Designing a minibinder against 4-hydroxybenzoyl-CoA thioesterase

The binder covers an exposed strand of 4-hydroxybenzoyl-CoA thioesterase and the aromatic patch beside it. These binding calls all come from predicted structures, and neither structures nor outcomes are measured.

Target sequence: MRRVRFGETDPFGVTYFASYFNYFKEALDEFLRERGIKPELFYRNVQEDYAFPIVYAEGKFDAPTRYDDEINVDVFVEELKESSVTFRFEAKRKSEVVARGKISCVCVDKSWKRRKIPEEIRRVLQS

Starting 91-residue binder: GKRRREVEFRVRIGEGFEITIILELDDGEGDFDPEALNEELQRIAEAYRDSDDYFGVALKLAEAVVAPAQKLIRKFEVSARRTLDDDDDDD

Predicted complex (target, then binder):
Amino acid sequence: MRRVRFGETDPFGVTYFASYFNYFKEALDEFLRERGIKPELFYRNVQEDYAFPIVYAEGKFDAPTRYDDEINVDVFVEELKESSVTFRFEAKRKSEVVARGKISCVCVDKSWKRRKIPEEIRRVLQS
Amino acid sequence: GKRRREVEFRVRIGEGFEITIILELDDGEGDFDPEALNEELQRIAEAYRDSDDYFGVALKLAEAVVAPAQKLIRKFEVSARRTLDDDDDDD
């Protein structure tokens, strides 16, 4: 649950597009934490030689939100492939979906080459 | 429905990434000019052709679209895709 802040809105009081991507990212970080993964180690784990750079992002905005609205963002694993994962997001004001998003990450090694998602991470994403 | 229109902008940044912006606009006669806006988006894309911050460029392009059209916009979609090695390698 988060509240839209004044600095997250344009001069007309409508939420900036960039603010929604921050909402999605915050929700993804919390999704990972709830499952025992520190977000910074998901995005880059030097010790285990993997990283999950974002390679695709999408936002769809169905209804405007305004300063002081309360938004809840739900996170789903939409697709889990051998070397990539797509997260889906729904931002809701009460029961109304006001924005939807997707973020796809690809697992790479330190040489920036695609690699298989580590089994420990895959297990967490499947839970 | 028929009282709304959809406008799409596709912008490629260098060889490595593509940004797509799709607007669903209320039917209106404001000062929205898709052709002039597309020219501006292409200028921004050229200015950032060497950037590896595709997410940040996508946001700049989206902001450039929203400002002139904000009163007409009912829904919009922005997507950004970065090509790594081969997108078909993943399953």

The binder's third strand pairs with the target's, making backbone hydrogen bonds from F76, V78, A80 and R82 to target F61, G59, A57 and V55, respectively. Its second helix lies over target F17 and F21. Every substitution below is in the binder and is judged against the working design, the best so far.

Following K75R, the complex shows improved predicted binding. On the pairing strand, lysine only grazes target F61 and D62, whereas arginine forms a salt bridge with D62. That plausibly outweighs the contacts binder Y54 loses with target V55. K75R enters the working design.

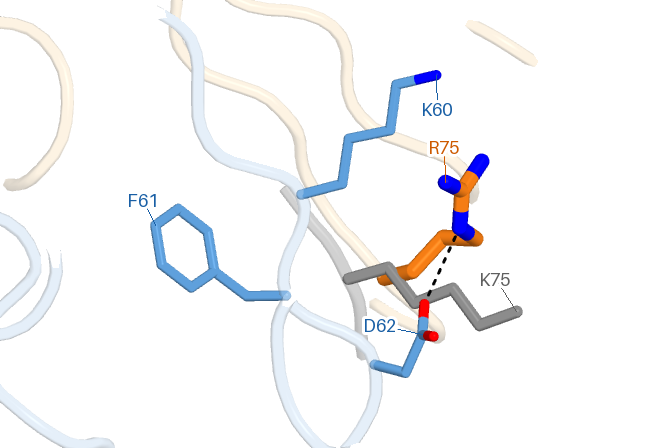
K75R near target K60, F61 and D62, with the old side chain gray, the new one orange and target residues blue. The close-ups each come from a single predicted structure, whose polar contacts are dashed; the text counts only contacts that most of the models share.

Once V78Y and D91S are introduced, the binder is expected to bind more weakly. Strand position 78 keeps its backbone bond but trades target F17 for F21, perhaps because tyrosine is too large for valine's place. Position 91, in the tail, has no stable contact either way. Both are dropped.

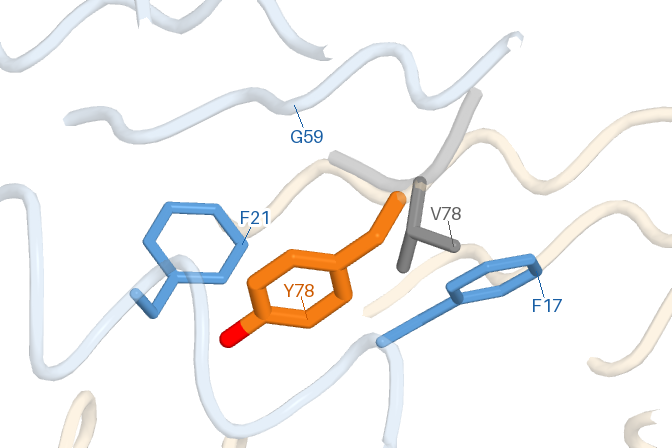
V78Y with target F17, F21 and G59.

Applied to the working design, F55Y disfavors binding in the model. This helix residue keeps its contact with target A57, adds I54 and F21, and hydrogen-bonds to the F21 backbone. Those gains do not explain the decline, though burying a hydroxyl can be costly. Phenylalanine stays.

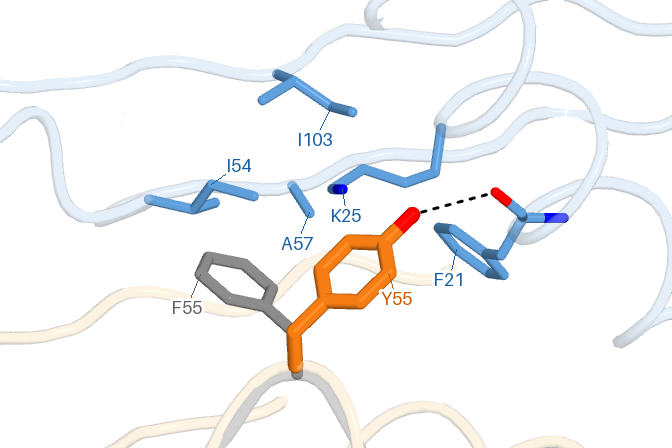
F55Y with target F21, I54 and A57, the old binder laid onto the new pose.

For predicted binding, the combination of L59Q, I73L and D85P is beneficial. Helix position 59 shifts from target F17 to A18, while loop positions 73 and 85 make no lasting contact before or after. Proline may stiffen its loop, but no single substitution can take the credit. All three are kept.

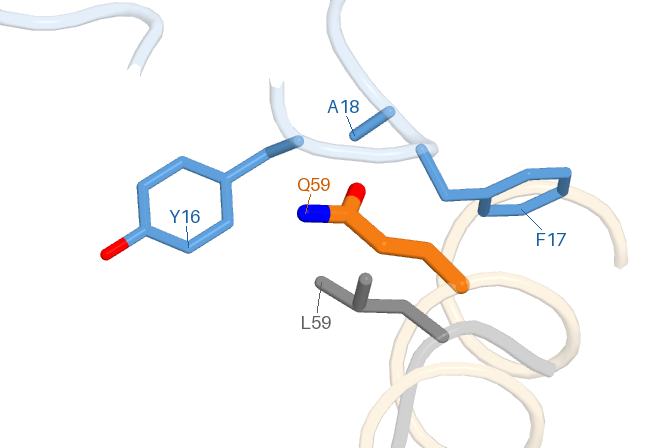
L59Q beside target Y16, F17 and A18.

In the calculations, S79N with A80K appears to compromise binding severely, leaving no reliable pose. S79 normally rests on target Y56 and E58, and A80 bonds to the A57 backbone. A long, charged lysine may not fit in the middle of this pairing, although asparagine could share the blame. Neither is retained.

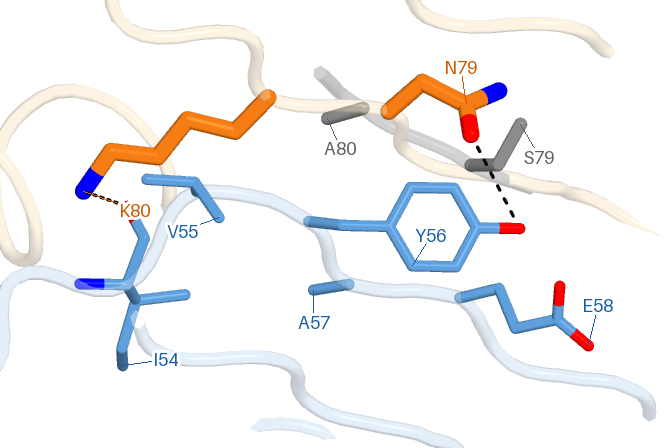
A80K and S79N along target I54, V55, Y56, A57 and E58.

The next change is F55L, and the computed outcome is an improvement. Phenylalanine sits against target A57, which leucine only brushes. Since tyrosine fares worse than either, a smaller nonpolar side chain may let the helix settle more comfortably. F55L joins the working design.

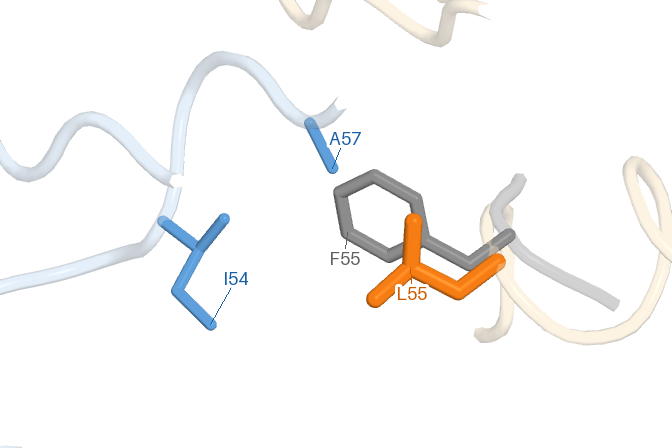
F55L near target I54 and A57.

Following E29A, Q59F and S79A, modelled binding is impaired. F59 reaches target F17 and F21 as well as A18, while A79 keeps Y56 but loses E58. Loop position 29 stays clear of the target. The added aromatic packing does not rescue the set, which is discarded.

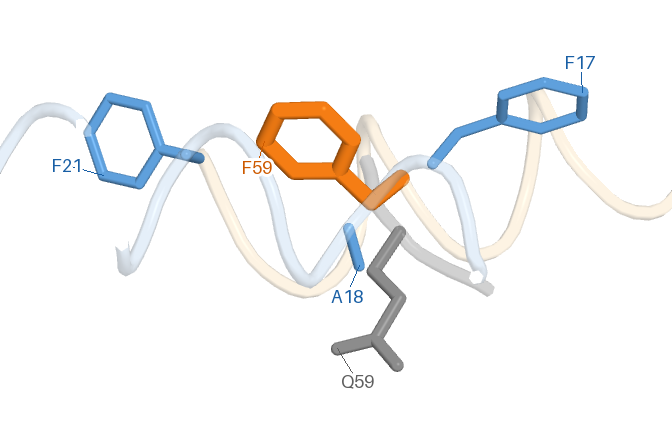
Q59F with target F17, A18 and F21.

Once Q70M is introduced, the binder is predicted to be neither tighter nor weaker. This helix position swaps packing on target F12 for packing on P64, apparently an even exchange. The working design keeps glutamine.

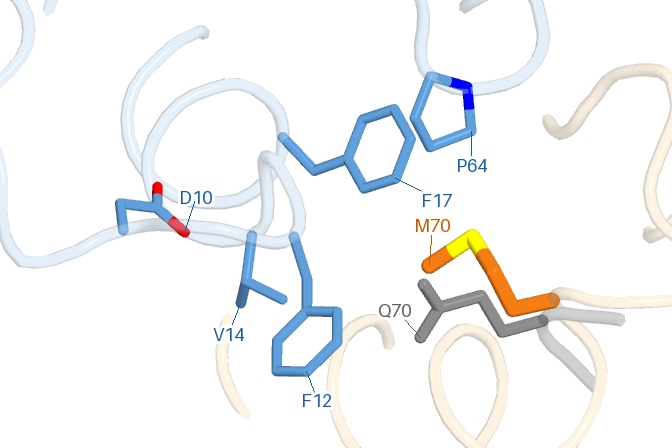
Q70M among target F12, F17 and P64.

Applied together, A62L, R82L and D87K strongly disfavor predicted binding, and no dependable pose emerges. Beforehand, A62 sits on target F17, R82 bonds to the backbones of I54 and V55, and D87 skims K113. Crowding by leucine at 62 or the loss of arginine could be responsible. All three are left behind.

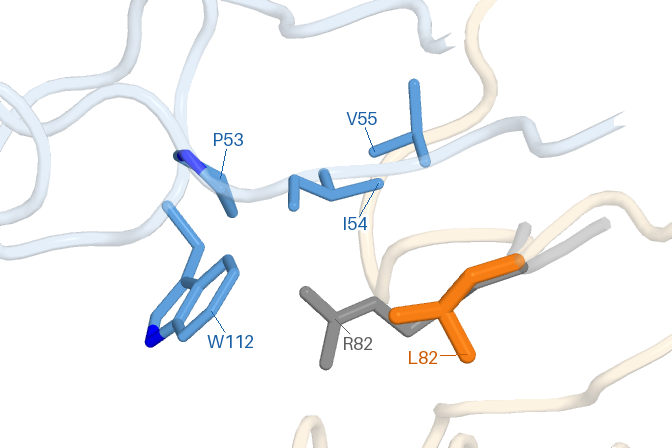
R82L near target P53, I54, V55 and W112.

For binding in the model, the set Y54E, A58V and R82Q is very harmful. Helix position 54 loses its hydrogen bond to the target's I54 backbone and makes no lasting contact. Q82 preserves arginine's hydrogen bonds but not its packing on target V55. V58 presses more fully on target F17, yet the losses along the hydrophobic strand may matter more. The set is dropped.

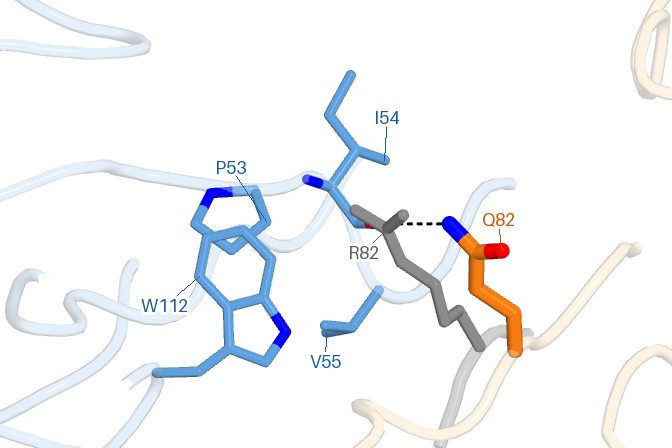
R82Q with target P53, I54, V55 and W112.

According to the predictions, Y54W with E63K and Q70R appears neutral. Tryptophan replaces the hydrogen bond with packing on target I54 and Y56. On the same helix, position 63 moves from target Y16 to V14, and R70 adds a bond to the P11 backbone. Binder R74 gains a backbone bond to target A63, but binder E77 now lies near the like-charged target E58. Gains and costs may cancel, and nothing is carried forward.

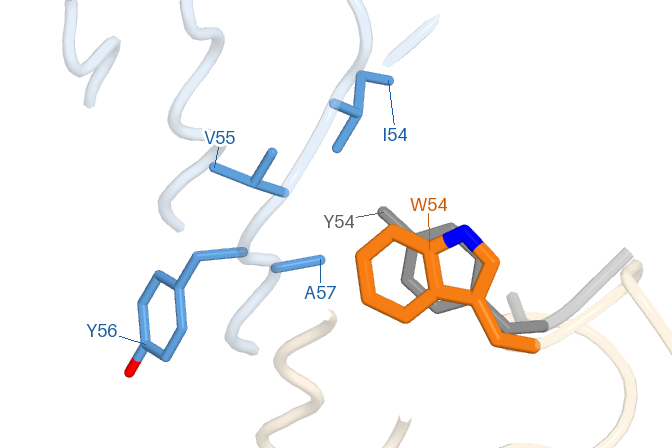
Y54W beside target I54, V55, Y56 and A57.

The binder next receives L55F, Q70K and F76H, and the computed outcome is a steep decline. The more polar H76 holds target F61 but loses F17, and K70 retreats from F12. F55 gains target F17 and F21, but it reverses an earlier improvement, so histidine need not be the only cause. The working design stands.

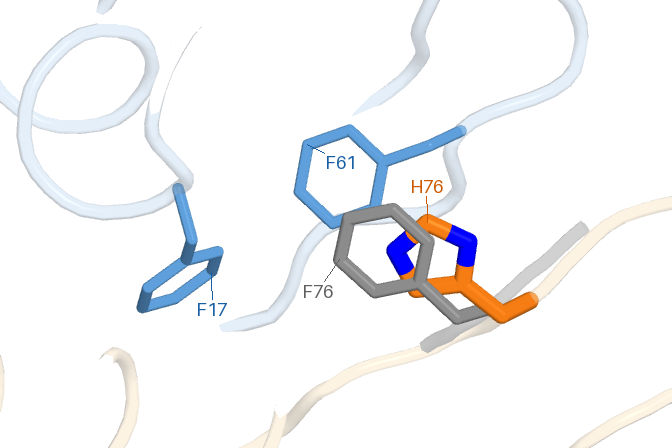
F76H with target F17 and F61.

Following L84Y, the complex shows poorer predicted binding. Just beyond the binder's strand, leucine nestles against target P53, V55 and W112. Tyrosine loses P53, suggesting that a branched aliphatic group fits this hydrophobic corner better than a flat ring. Leucine stays.

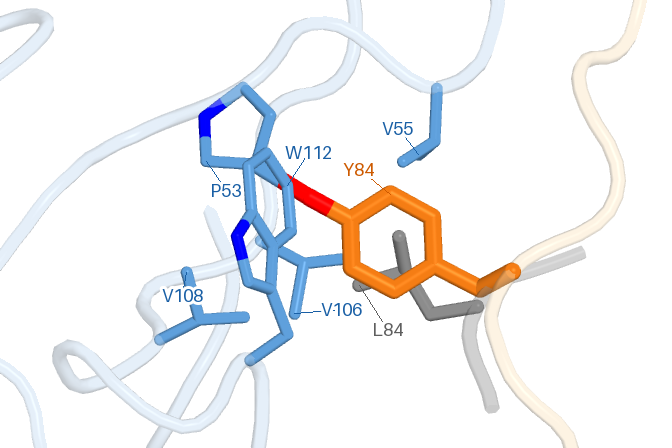
L84Y among target P53, V55, V106, V108 and W112.

Once R74Y, F76I and R81W are introduced along the strand, the binder is modelled as weaker. Y74 exchanges a glancing contact with target D62 for a backbone bond to A63. I76 still touches target F17 and F61, and W81 still touches Y56. These contacts offer no clear explanation, and the set is discarded.

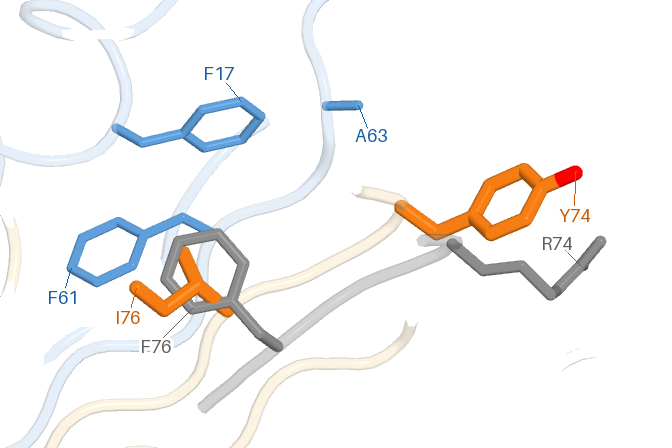
F76I and R74Y with target F17, F61 and A63.

Applied to the working design, Y54M with K71P is predicted to favor binding. Methionine gives up tyrosine's hydrogen bond and lies across target I54, V55 and Y56, while binder L55 gains contact with target I54. A flexible nonpolar chain plausibly suits this surface. Position 71 has no stable contact either way, but proline could help by reshaping the helix. Both are kept.

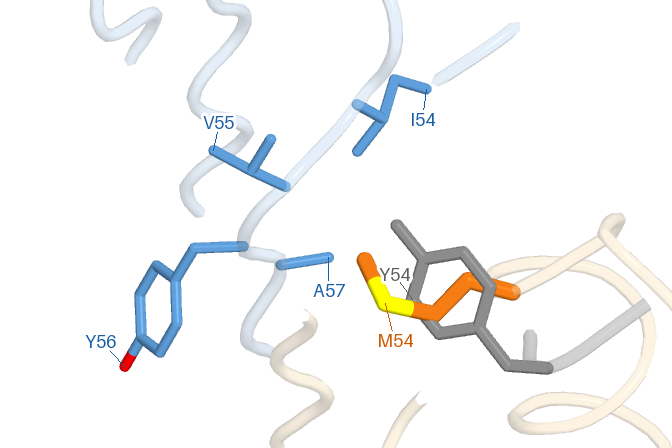
Y54M along target I54, V55, Y56 and A57.

For expected binding, the trio Q70K, R75M and E77L is strongly detrimental. Position 70 leaves target F17 for a salt bridge with D10. Position 75 moves from target D62 to K60, and L77 still touches K60 but without glutamate's complementary charge. Removing charges that match the target's strand may cost more than the new bridge returns. None is adopted.

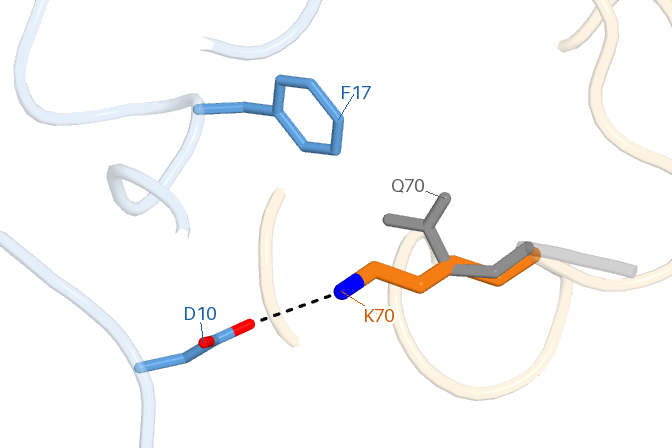
Q70K with target D10 and F17, the old binder laid onto the new pose.

In the model, V66A with F76W appears to compromise binding badly. A66 touches target Y16 as well as F17, and W76 adds target Y20 and G59 to F17 and F61. Binder A62 and V78 also gain contacts, while R75 loses target D62. The larger ring may disturb the fit, but its effect cannot be separated from the smaller helix residue's. Both are dropped.

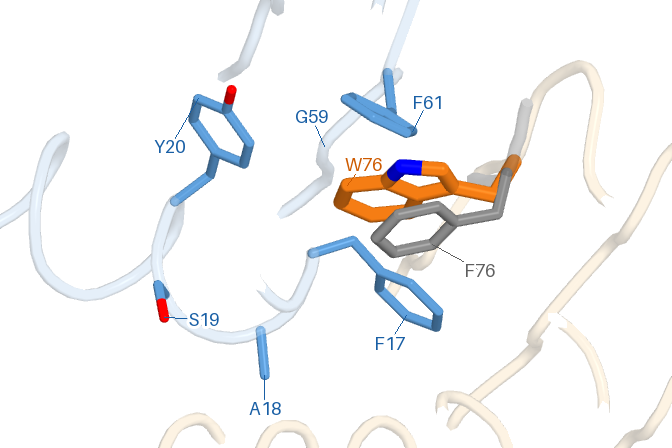
F76W among target F17, Y20, G59 and F61.

The best design overall carries Y54M, F55L, L59Q, K71P, I73L, K75R and D85P. Its modelled interface is confident, and its predicted binding is far better than the start's.

Final sequence: GKRRREVEFRVRIGEGFEITIILELDDGEGDFDPEALNEELQRIAEAYRDSDDMLGVAQKLAEAVVAPAQPLLRRFEVSARRTLPDDDDDD

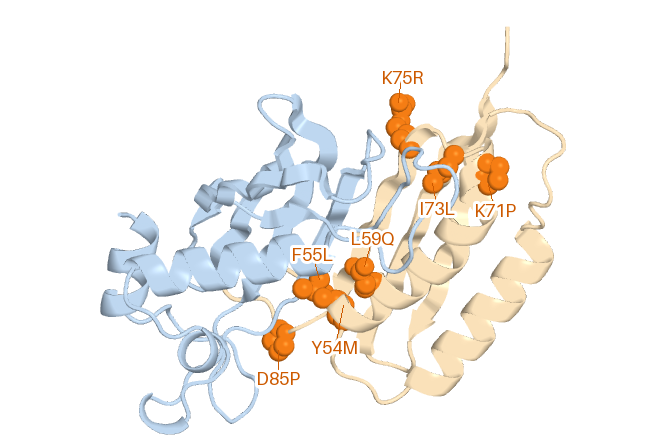
The final complex, with the target pale blue, the binder pale orange and side chains that differ from the start as orange spheres.

For this target, the predictions favor a binder strand paired through positions 76, 78, 80 and 82, with hydrophobic packing alongside. They favor keeping phenylalanine at 76 against target F17 and F61, valine at 78, and small residues at 79 and 80. Arginine at 75 by target D62, glutamate at 77 by K60 and arginine at 82 on V55 complete the strand. Leucine at 84 covers the corner at target V55 and W112.

On the helix, the predictions favor methionine at 54 across target I54 to Y56 and leucine at 55 against I54 and K25. Binder A58 meets target F21, while V66, Q70 and loop residue L73 gather around target F17.

The predictions disfavor aromatic rings at 55 and tyrosine at 84. Designs that replace F76 or R82, enlarge positions 78 to 80, or put glutamate at 54 also fare worse, though always with other substitutions present. Extra contacts alone are a poor guide here, since several designs gain them and still lose predicted binding.